Researcher: The target is a bacterial histidine kinase, possibly just one domain of it: MLVGKICNREVVFVEPDTSVAEAARLMREHHVGGLVVVQEKSGKRVPVGIITDRDLVIEVIAAGVDMREITVGDIMSDQLVTAREGDDLLETLKMMRARGIRRLPVIDDDGVLAGILTVDDLIDLFAEQIADLARLIAFEQKREQERRR

The starting design is a 77-residue minibinder: SELVEEVRVRLDIIQAAEPDPYLEAAMSLAYYAYDHRDSLGHDGEGYVREMVSMLSKSDTRAARKAKAALEEVLAEL

In silico complex, binder last:
Amino acid sequence: MLVGKICNREVVFVEPDTSVAEAARLMREHHVGGLVVVQEKSGKRVPVGIITDRDLVIEVIAAGVDMREITVGDIMSDQLVTAREGDDLLETLKMMRARGIRRLPVIDDDGVLAGILTVDDLIDLFAEQIADLARLIAFEQKREQERRR
Amino acid sequence: SELVEEVRVRLDIIQAAEPDPYLEAAMSLAYYAYDHRDSLGHDGEGYVREMVSMLSKSDTRAARKAKAALEEVLAEL
């Protein structure tokens, strides 16, 4: 299964010059714990970082900085890891596990932002797969169909 | 199988974010029952009910979602 088949295409993003106050507002409005930071290059949105609610707690609130005077670019992580739409999902999940990644931007072949993978999306998929696994465990007819495949 | 491998990897990521020993216990039972599925006969439903019992002891989002999904499977029986 390809990453592009399952990634969330509705990505909440900001630019590096977005204030951290506006980033926090967007996180609240869209019920997300992190935003992809993009930079426009030739009319295309290219991921350059991620900012999370943890970043805001650590770098703004705990530091006592005025959130209207500091930008996303001032505090965002610049070690960006991404996946491509054509990447294998299982291998991408293994990489996310190995790196402890909870939010993974997805890009197209041109490096343009195409989507995001998150832990919450993985929980929803996990629940669907547990139901499928349970049907194989509980239903003799489902086990017969699985054997014949 | 690909299903079981995908489930294991997803579980590891979910557990790293929010550890849940009841979810781990339920999934260990699921893997055992799946590995022996050709010899379960009518016991398969009992394994699913035990998974629900284990998950009922947890408050995590993953446990709640998994429990609800399993309850739908049991309602199909």
């Amino acid at each position: 299964m390809l990453v592009g088949k399952i990634c969330n295409r509705e990505v909440v993003f900001v630019e590096p010059d977005t204030s951290v106050a506006e980033a926090a507002r967007l996180m609240r409005e869209h019920h997300v714990g992190g935003l992809v930071v993009v930079q426009e290059k030739s009319g295309k949105r290219v991921p350059v970082g991620i900012i999370t609610d943890r970043d805001l707690v650590i770098e703004v609130i705990a530091a006592g900085v005025d959130m209207r005077e500091i930008t996303v670019g001032d505090i965002m992580s610049d070690q960006l890891v991404t996946a491509r739409e054509g990447d294998d999902l299982l291998e991408t999940l293994k990489m996310m596990r190995a790196r402890g990644i909870r939010r993974l931007p997805v890009i197209d072949d041109d490096g343009v932002l195409a989507g995001i993978l998150t832990v919450d999306d993985l929980i929803d998929l996990f629940a669907e797969q547990i139901a499928d696994l349970a049907r194989l465990i509980a239903f003799e007819q489902k086990r017969e169909q699985e054997r014949r495949r | 199988s690909e299903l079981v491998e995908e489930v294991r990897v997803r579980l590891d990521i979910i557990q790293a974010a929010e550890p849940d020993p009841y979810l781990e216990a339920a999934m260990s039972l699921a893997y055992y029952a799946y590995d022996h599925r050709d010899s379960l006969g009518h016991d398969g439903e009992g394994y699913v009910r035990e998974m629900v019992s284990m998950l009922s002891k947890s408050d995590t989002r993953a446990a709640r979602k998994a429990k609800a999904a399993l309850e739908e499977v049991l309602a199909e029986l």

Where does it sit?

Modeller: Mainly along a target helix, covering hydrophobic Ile123, Phe126, Ile130, Leu133 and Ile137, with charged Asp120, Asp124 and Arg135 alongside. All structures and binding outcomes here are computed estimates, with no measurement behind them. Each step swaps binder residues in the incumbent, the best design so far.

Researcher: What does p.Glu6Pro do?

Modeller: The predicted effect is neutral. Glu6, in the binder's first helix, hydrogen-bonds to target Gln129, which proline only grazes. New backbone hydrogen bonds from binder Gly41 and Gly44 to target Gln141 may compensate. The starting design stays.

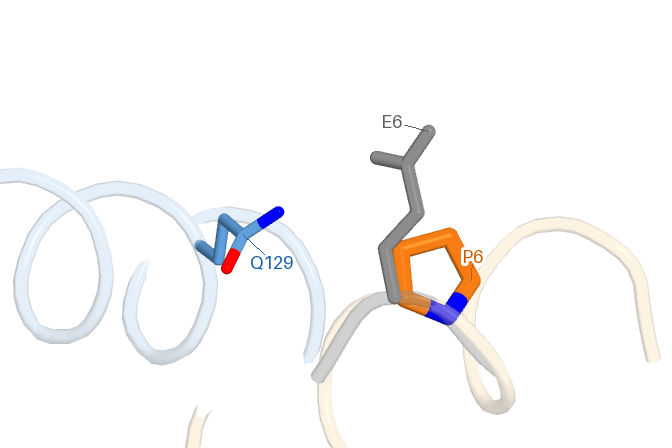
p.Glu6Pro beside target Gln129, with the old side chain gray, the new one orange and target residues blue. Throughout, dashed lines are the polar contacts of just the one model drawn; the text goes by what most predictions agree on, which may be fewer bonds.

Researcher: And p.Glu76Tyr?

Modeller: It is neutral too, and is not kept. Glu76, in the binder's fourth helix, forms a salt bridge with target Arg135, while tyrosine merely brushes target Phe139. That bridge appears dispensable.

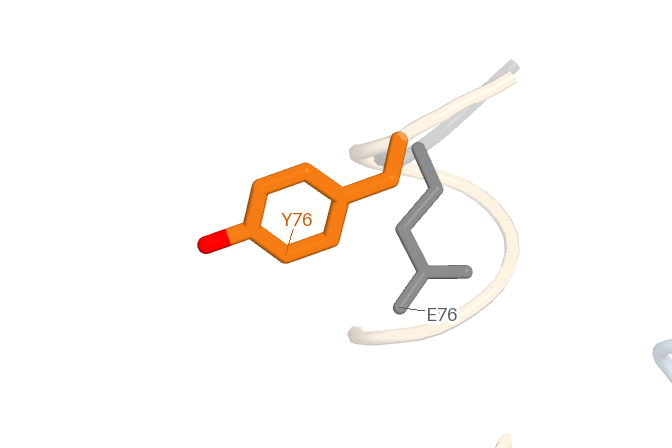
p.Glu76Tyr, with no target residue near enough to draw.

Researcher: What about p.Leu70Tyr?

Modeller: The predicted effect is strongly negative, so it is dropped. Leu70, in the same helix, rests against target Ile130. With tyrosine, no reliable bound arrangement emerges. A bulky ring with a polar tip probably cannot fit there.

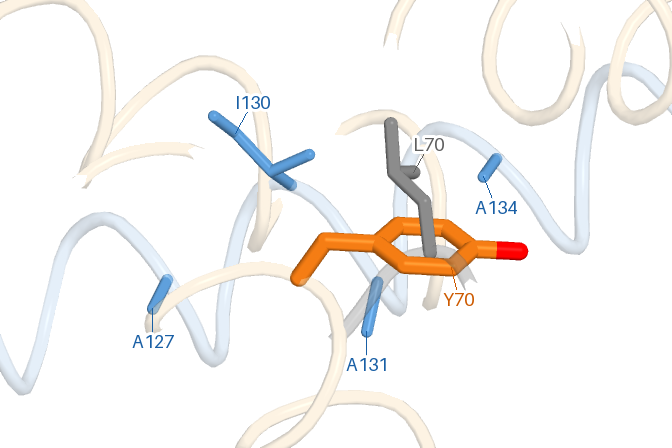
p.Leu70Tyr with target Ala127, Ile130, Ala131 and Ala134.

Researcher: How does p.Glu6Gln + p.Val7Ile fare?

Modeller: The pair is neutral, and neither swap is retained. Gln6 preserves the hydrogen bond to target Gln129. Ile7 keeps valine's contacts with target Phe126 and Gln129 and also reaches Leu133, without a net predicted benefit.

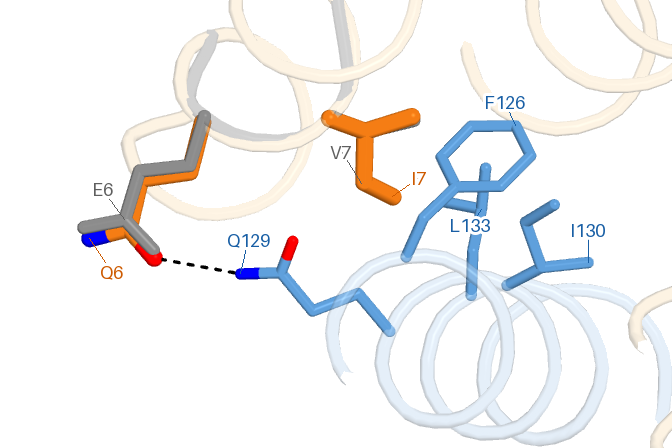
p.Glu6Gln + p.Val7Ile with target Phe126, Gln129, Ile130 and Leu133.

Researcher: What happens with p.Glu2Trp?

Modeller: The prediction is essentially unchanged, as is the incumbent. At the start of the binder's first helix, neither glutamate nor tryptophan touches the target consistently, so the large ring apparently has nothing to cover.

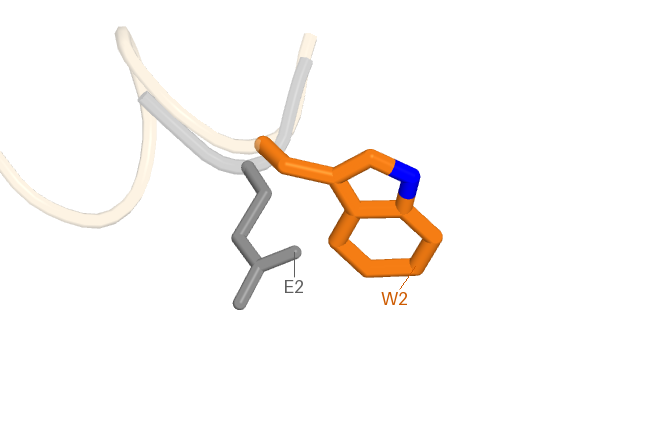
p.Glu2Trp, with no target residue within drawing range.

Researcher: And p.Leu70Val?

Modeller: Its predicted effect is neutral, and leucine stays. Valine trades leucine's packing against target Ile130 for glancing contact with Ile130 and Ala134. Taken with tyrosine, this suggests the position tolerates shrinking much better than added bulk.

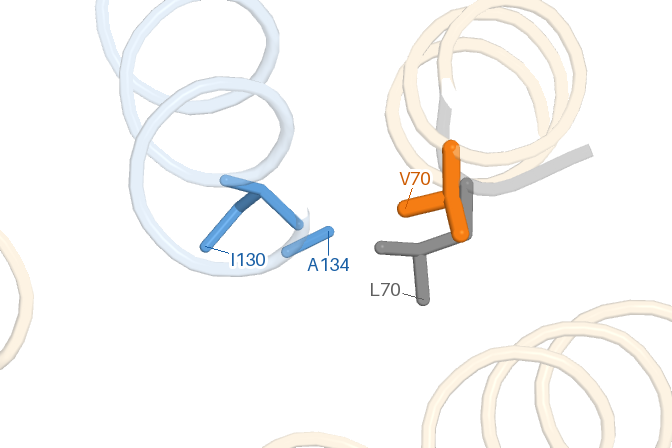
p.Leu70Val with target Ile130 and Ala134.

Researcher: What does p.Glu5Lys bring?

Modeller: A positive predicted effect, making this the incumbent. Neither side chain has a lasting target contact, but farther along the binder, Ala16 now meets target Lys94, Ala17 meets Leu93, and Pro19 meets Arg97. Reversing the charge may alter how the first helix settles, though the contacts reveal no direct cause.

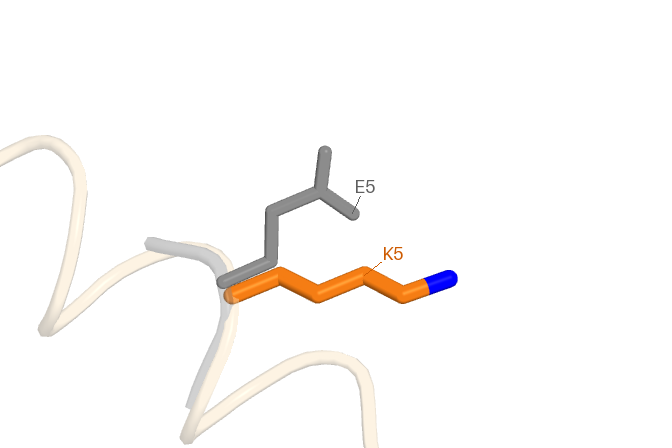
p.Glu5Lys, with no target residue close enough to appear.

Researcher: How about p.Leu23Tyr + p.Arg61Gln?

Modeller: The predicted effect is strongly negative, and both are discarded. Leu23, in the binder's second helix, lies against target Phe126, a contact tyrosine loses. Arg61, in the fourth, packs against target Asp120 and Ile123 and forms a salt bridge with Asp120, despite the target's like-charged Arg102 nearby. Glutamine offers only a hydrogen bond to Asp120. Either swap, or both, could be responsible.

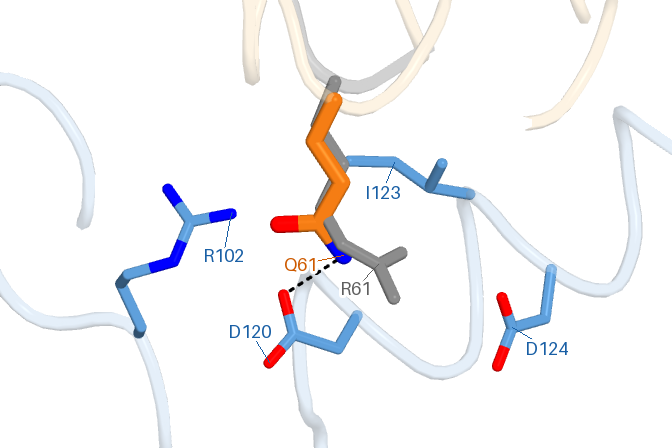
p.Arg61Gln with target Arg102, Asp120, Ile123 and Asp124.

Researcher: And p.Ala66Val?

Modeller: This swap has a negative predicted effect and is left out. Ala66, in the fourth helix, skims target Ala127, whereas valine presses against Phe126, Ala127 and Ile130. Meanwhile binder Ile14, Ala16 and Ala17 lose their packing on target Leu122, Lys94 and Leu93. Extra bulk here may disturb the fit elsewhere.

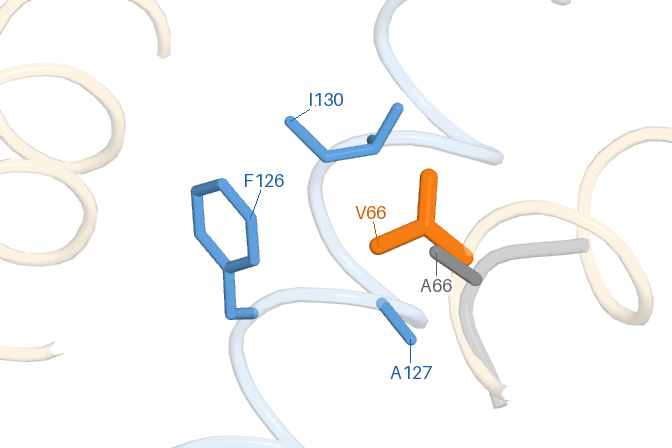
p.Ala66Val with target Phe126, Ala127 and Ile130.

Researcher: What of p.Arg37Phe?

Modeller: The predicted effect is negative, so arginine remains. From a binder loop, Arg37 lies against target Glu140, while phenylalanine only brushes Leu136, Ile137 and Gln141. A positive side chain plausibly suits that acidic neighbour better than a ring does.

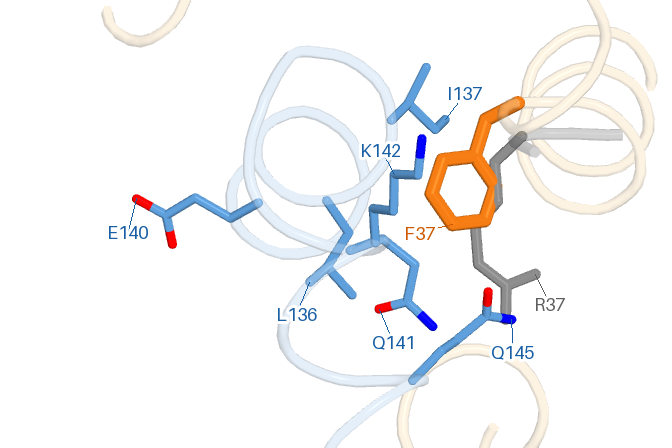
p.Arg37Phe with target Leu136, Ile137, Glu140, Gln141, Lys142 and Gln145.

Researcher: What does p.Ala33Ile do?

Modeller: Its predicted effect is strongly negative, and it is rejected. Both residues contact target Ile137 from the binder's second helix, and binder Ala17 loses target Leu93. Crowding is possible, but the contacts explain little of so large a drop.

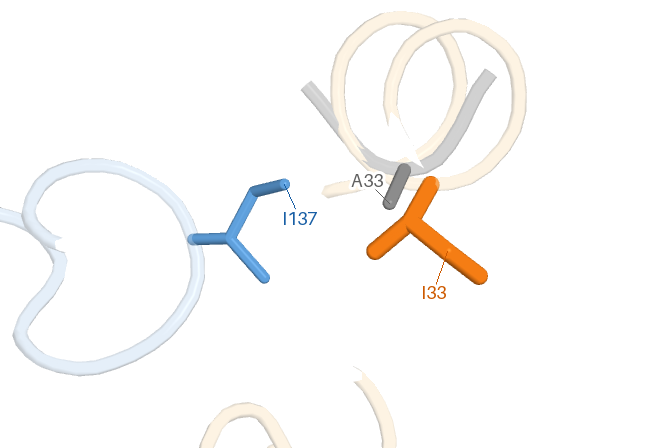
p.Ala33Ile beside target Ile137.

Researcher: And p.Leu77Phe?

Modeller: The prediction is negative, leaving the incumbent in place. Leu77, the binder's terminal residue, touches target Ala138 and Phe139, but phenylalanine keeps only Ala138. Binder Ala16 and Ala17 also lose target Lys94 and Leu93. The rigid ring may fit less readily than leucine.

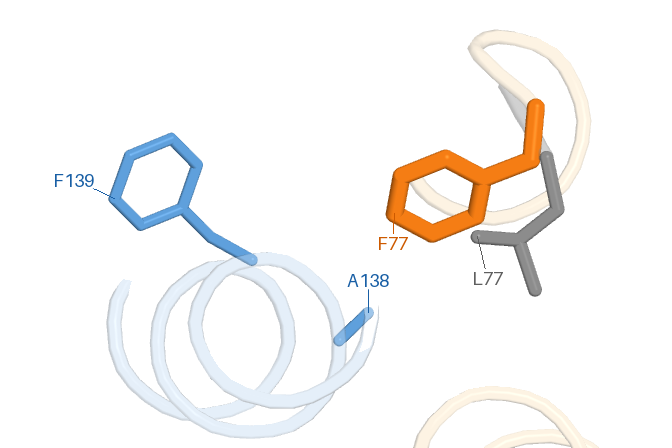
p.Leu77Phe with target Ala138 and Phe139.

Researcher: How does p.Ala33Val compare?

Modeller: The predicted effect is strongly negative, so alanine stays. Valine still meets target Ile137, while the distant contacts with target Lys94 and Leu93 disappear. Valine and isoleucine both branch close to the backbone, which suggests tight space, a cost to the helix, or both.

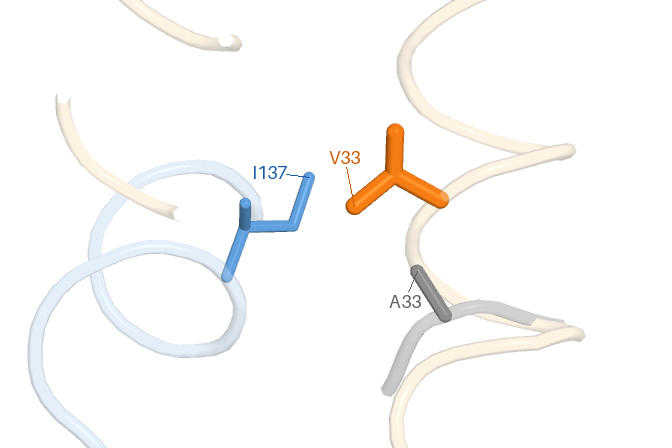
p.Ala33Val beside target Ile137.

Researcher: What about p.Glu6Gln by itself?

Modeller: The predicted effect is positive, and it joins Lys5 in the incumbent. The hydrogen bond to target Gln129 persists, so the contacts don't explain the gain. Removing a charge while keeping that bond may help. The earlier neutral step with this swap included Ile7 and lacked Lys5, and either difference could matter.

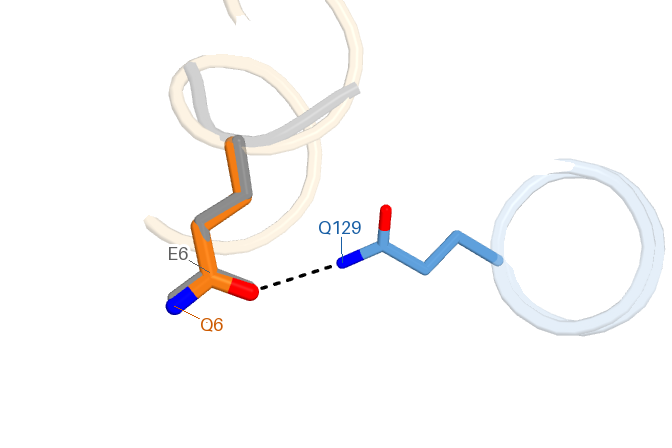
p.Glu6Gln beside target Gln129.

Researcher: And p.Ala17Asp?

Modeller: It has a strongly negative predicted effect and is not adopted. Ala17, in the first helix, nestles against target Leu93 and Val119. Aspartate only grazes Val119 and Arg102, the binder shifts, and its Ile13, Ile14 and Ala16 lose contacts. A charged group probably suits this hydrophobic spot poorly, even with an arginine nearby.

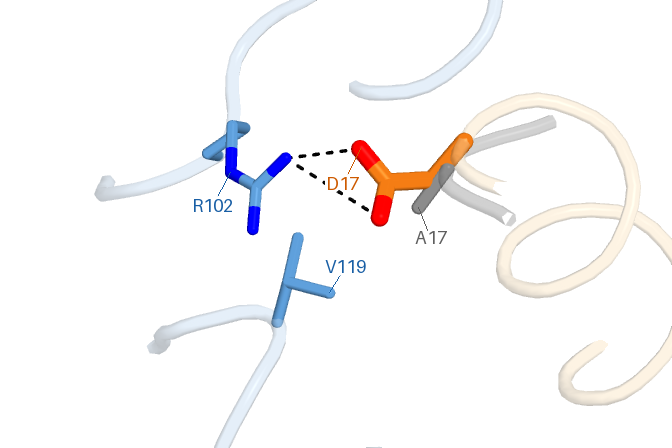
p.Ala17Asp with target Arg102 and Val119.

Researcher: What comes of p.Leu3Asn + p.Glu76Arg?

Modeller: Together they have a negative predicted effect, and neither is kept. Leu3, in the first helix, covers target Gln129, Asp132 and Leu133, whereas asparagine just brushes Leu136. Arg76 gives up the salt bridge to target Arg135. Since tyrosine lost that bridge harmlessly, suspicion falls on Asn3 or on repulsion between the arginines, but this step cannot separate them.

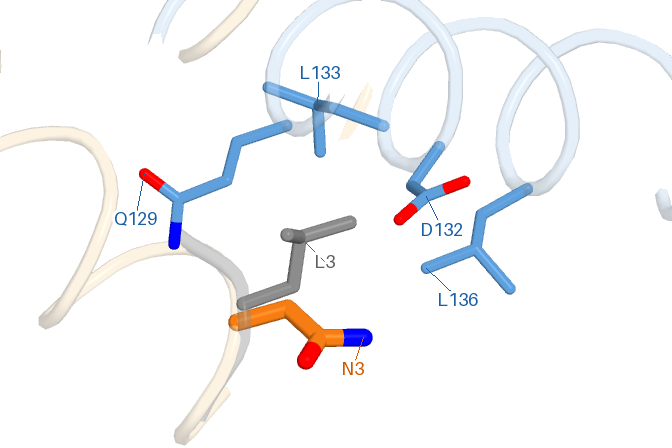
p.Leu3Asn with target Gln129, Asp132, Leu133 and Leu136.

Researcher: And p.Arg10Met + p.Ala25Glu?

Modeller: The predicted effect is positive, and both enter the incumbent. Arg10, in the first helix, packs against target Leu125, Phe126 and Gln129 and hydrogen-bonds to Gln129. Methionine forfeits the bond, keeps the packing and adds Leu93. Binder Val9 gains target Leu93 and Lys94, though Ile13, Ile14 and Ala16 lose some packing. Position 25, in the second helix, has no persistent target contact either way. An uncharged, flexible chain plausibly suits this hydrophobic patch, but neither swap is assessed alone.

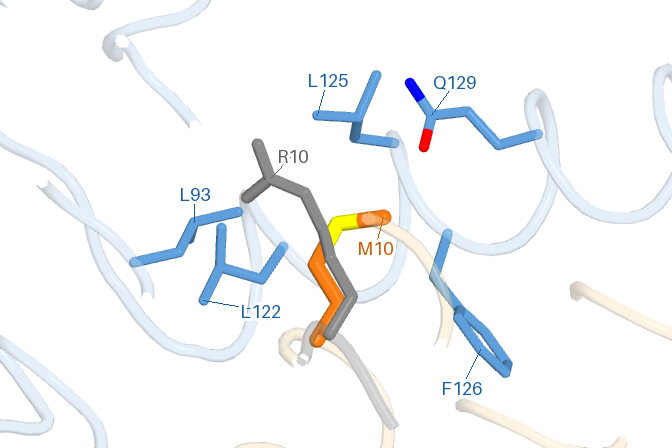
p.Arg10Met with target Leu93, Leu122, Leu125, Phe126 and Gln129.

Researcher: Which design is best overall?

Modeller: The one carrying p.Glu5Lys + p.Glu6Gln + p.Arg10Met + p.Ala25Glu. Its predicted effect relative to the start is strongly positive, and its interface is modelled with confidence.

Its sequence is: SELVKQVRVMLDIIQAAEPDPYLEEAMSLAYYAYDHRDSLGHDGEGYVREMVSMLSKSDTRAARKAKAALEEVLAEL

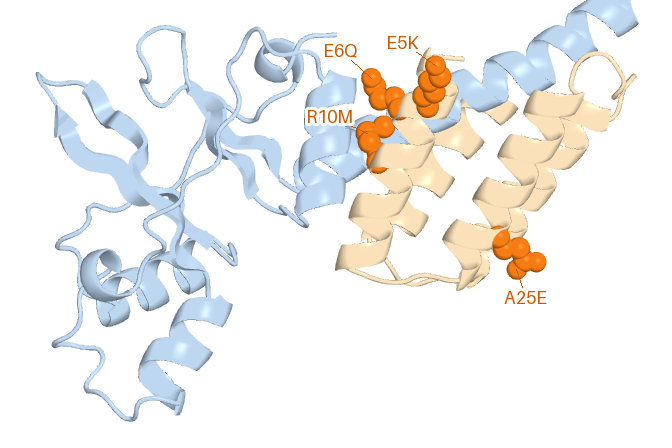
The whole final complex, with the target pale blue, the binder pale orange and side chains that differ from the start as orange spheres.

Researcher: So what does this target want from a binder?

Modeller: The predictions favor a close hydrophobic fit along the target helix. Binder Val7, Met10, Leu11, Ile14, Leu23 and Met27 surround target Phe126. Binder Leu3 and Tyr34 cover target Leu133, and Leu70 meets Ile130. The first helix also engages target Leu93 and Arg97 through Val9 and Ile13, while Lys5 and Gln6 now touch target Leu90.

Polar partners line the edges: binder Gln6 bonds to target Gln129, Asp12 pairs with target Arg97, and positive Arg61 and Lys65 face target Asp120 and Asp124. These contacts are not individually proven necessary, and the bridge from binder Glu76 seems optional.

The predictions favor keeping small alanines at binder positions 17, 33 and 66, arginine at 37, leucine or valine at 70, and leucine at 77. They disfavor an acid at 17, branched side chains at 33 and 66, and the aromatic rings tried at 37, 70 and 77.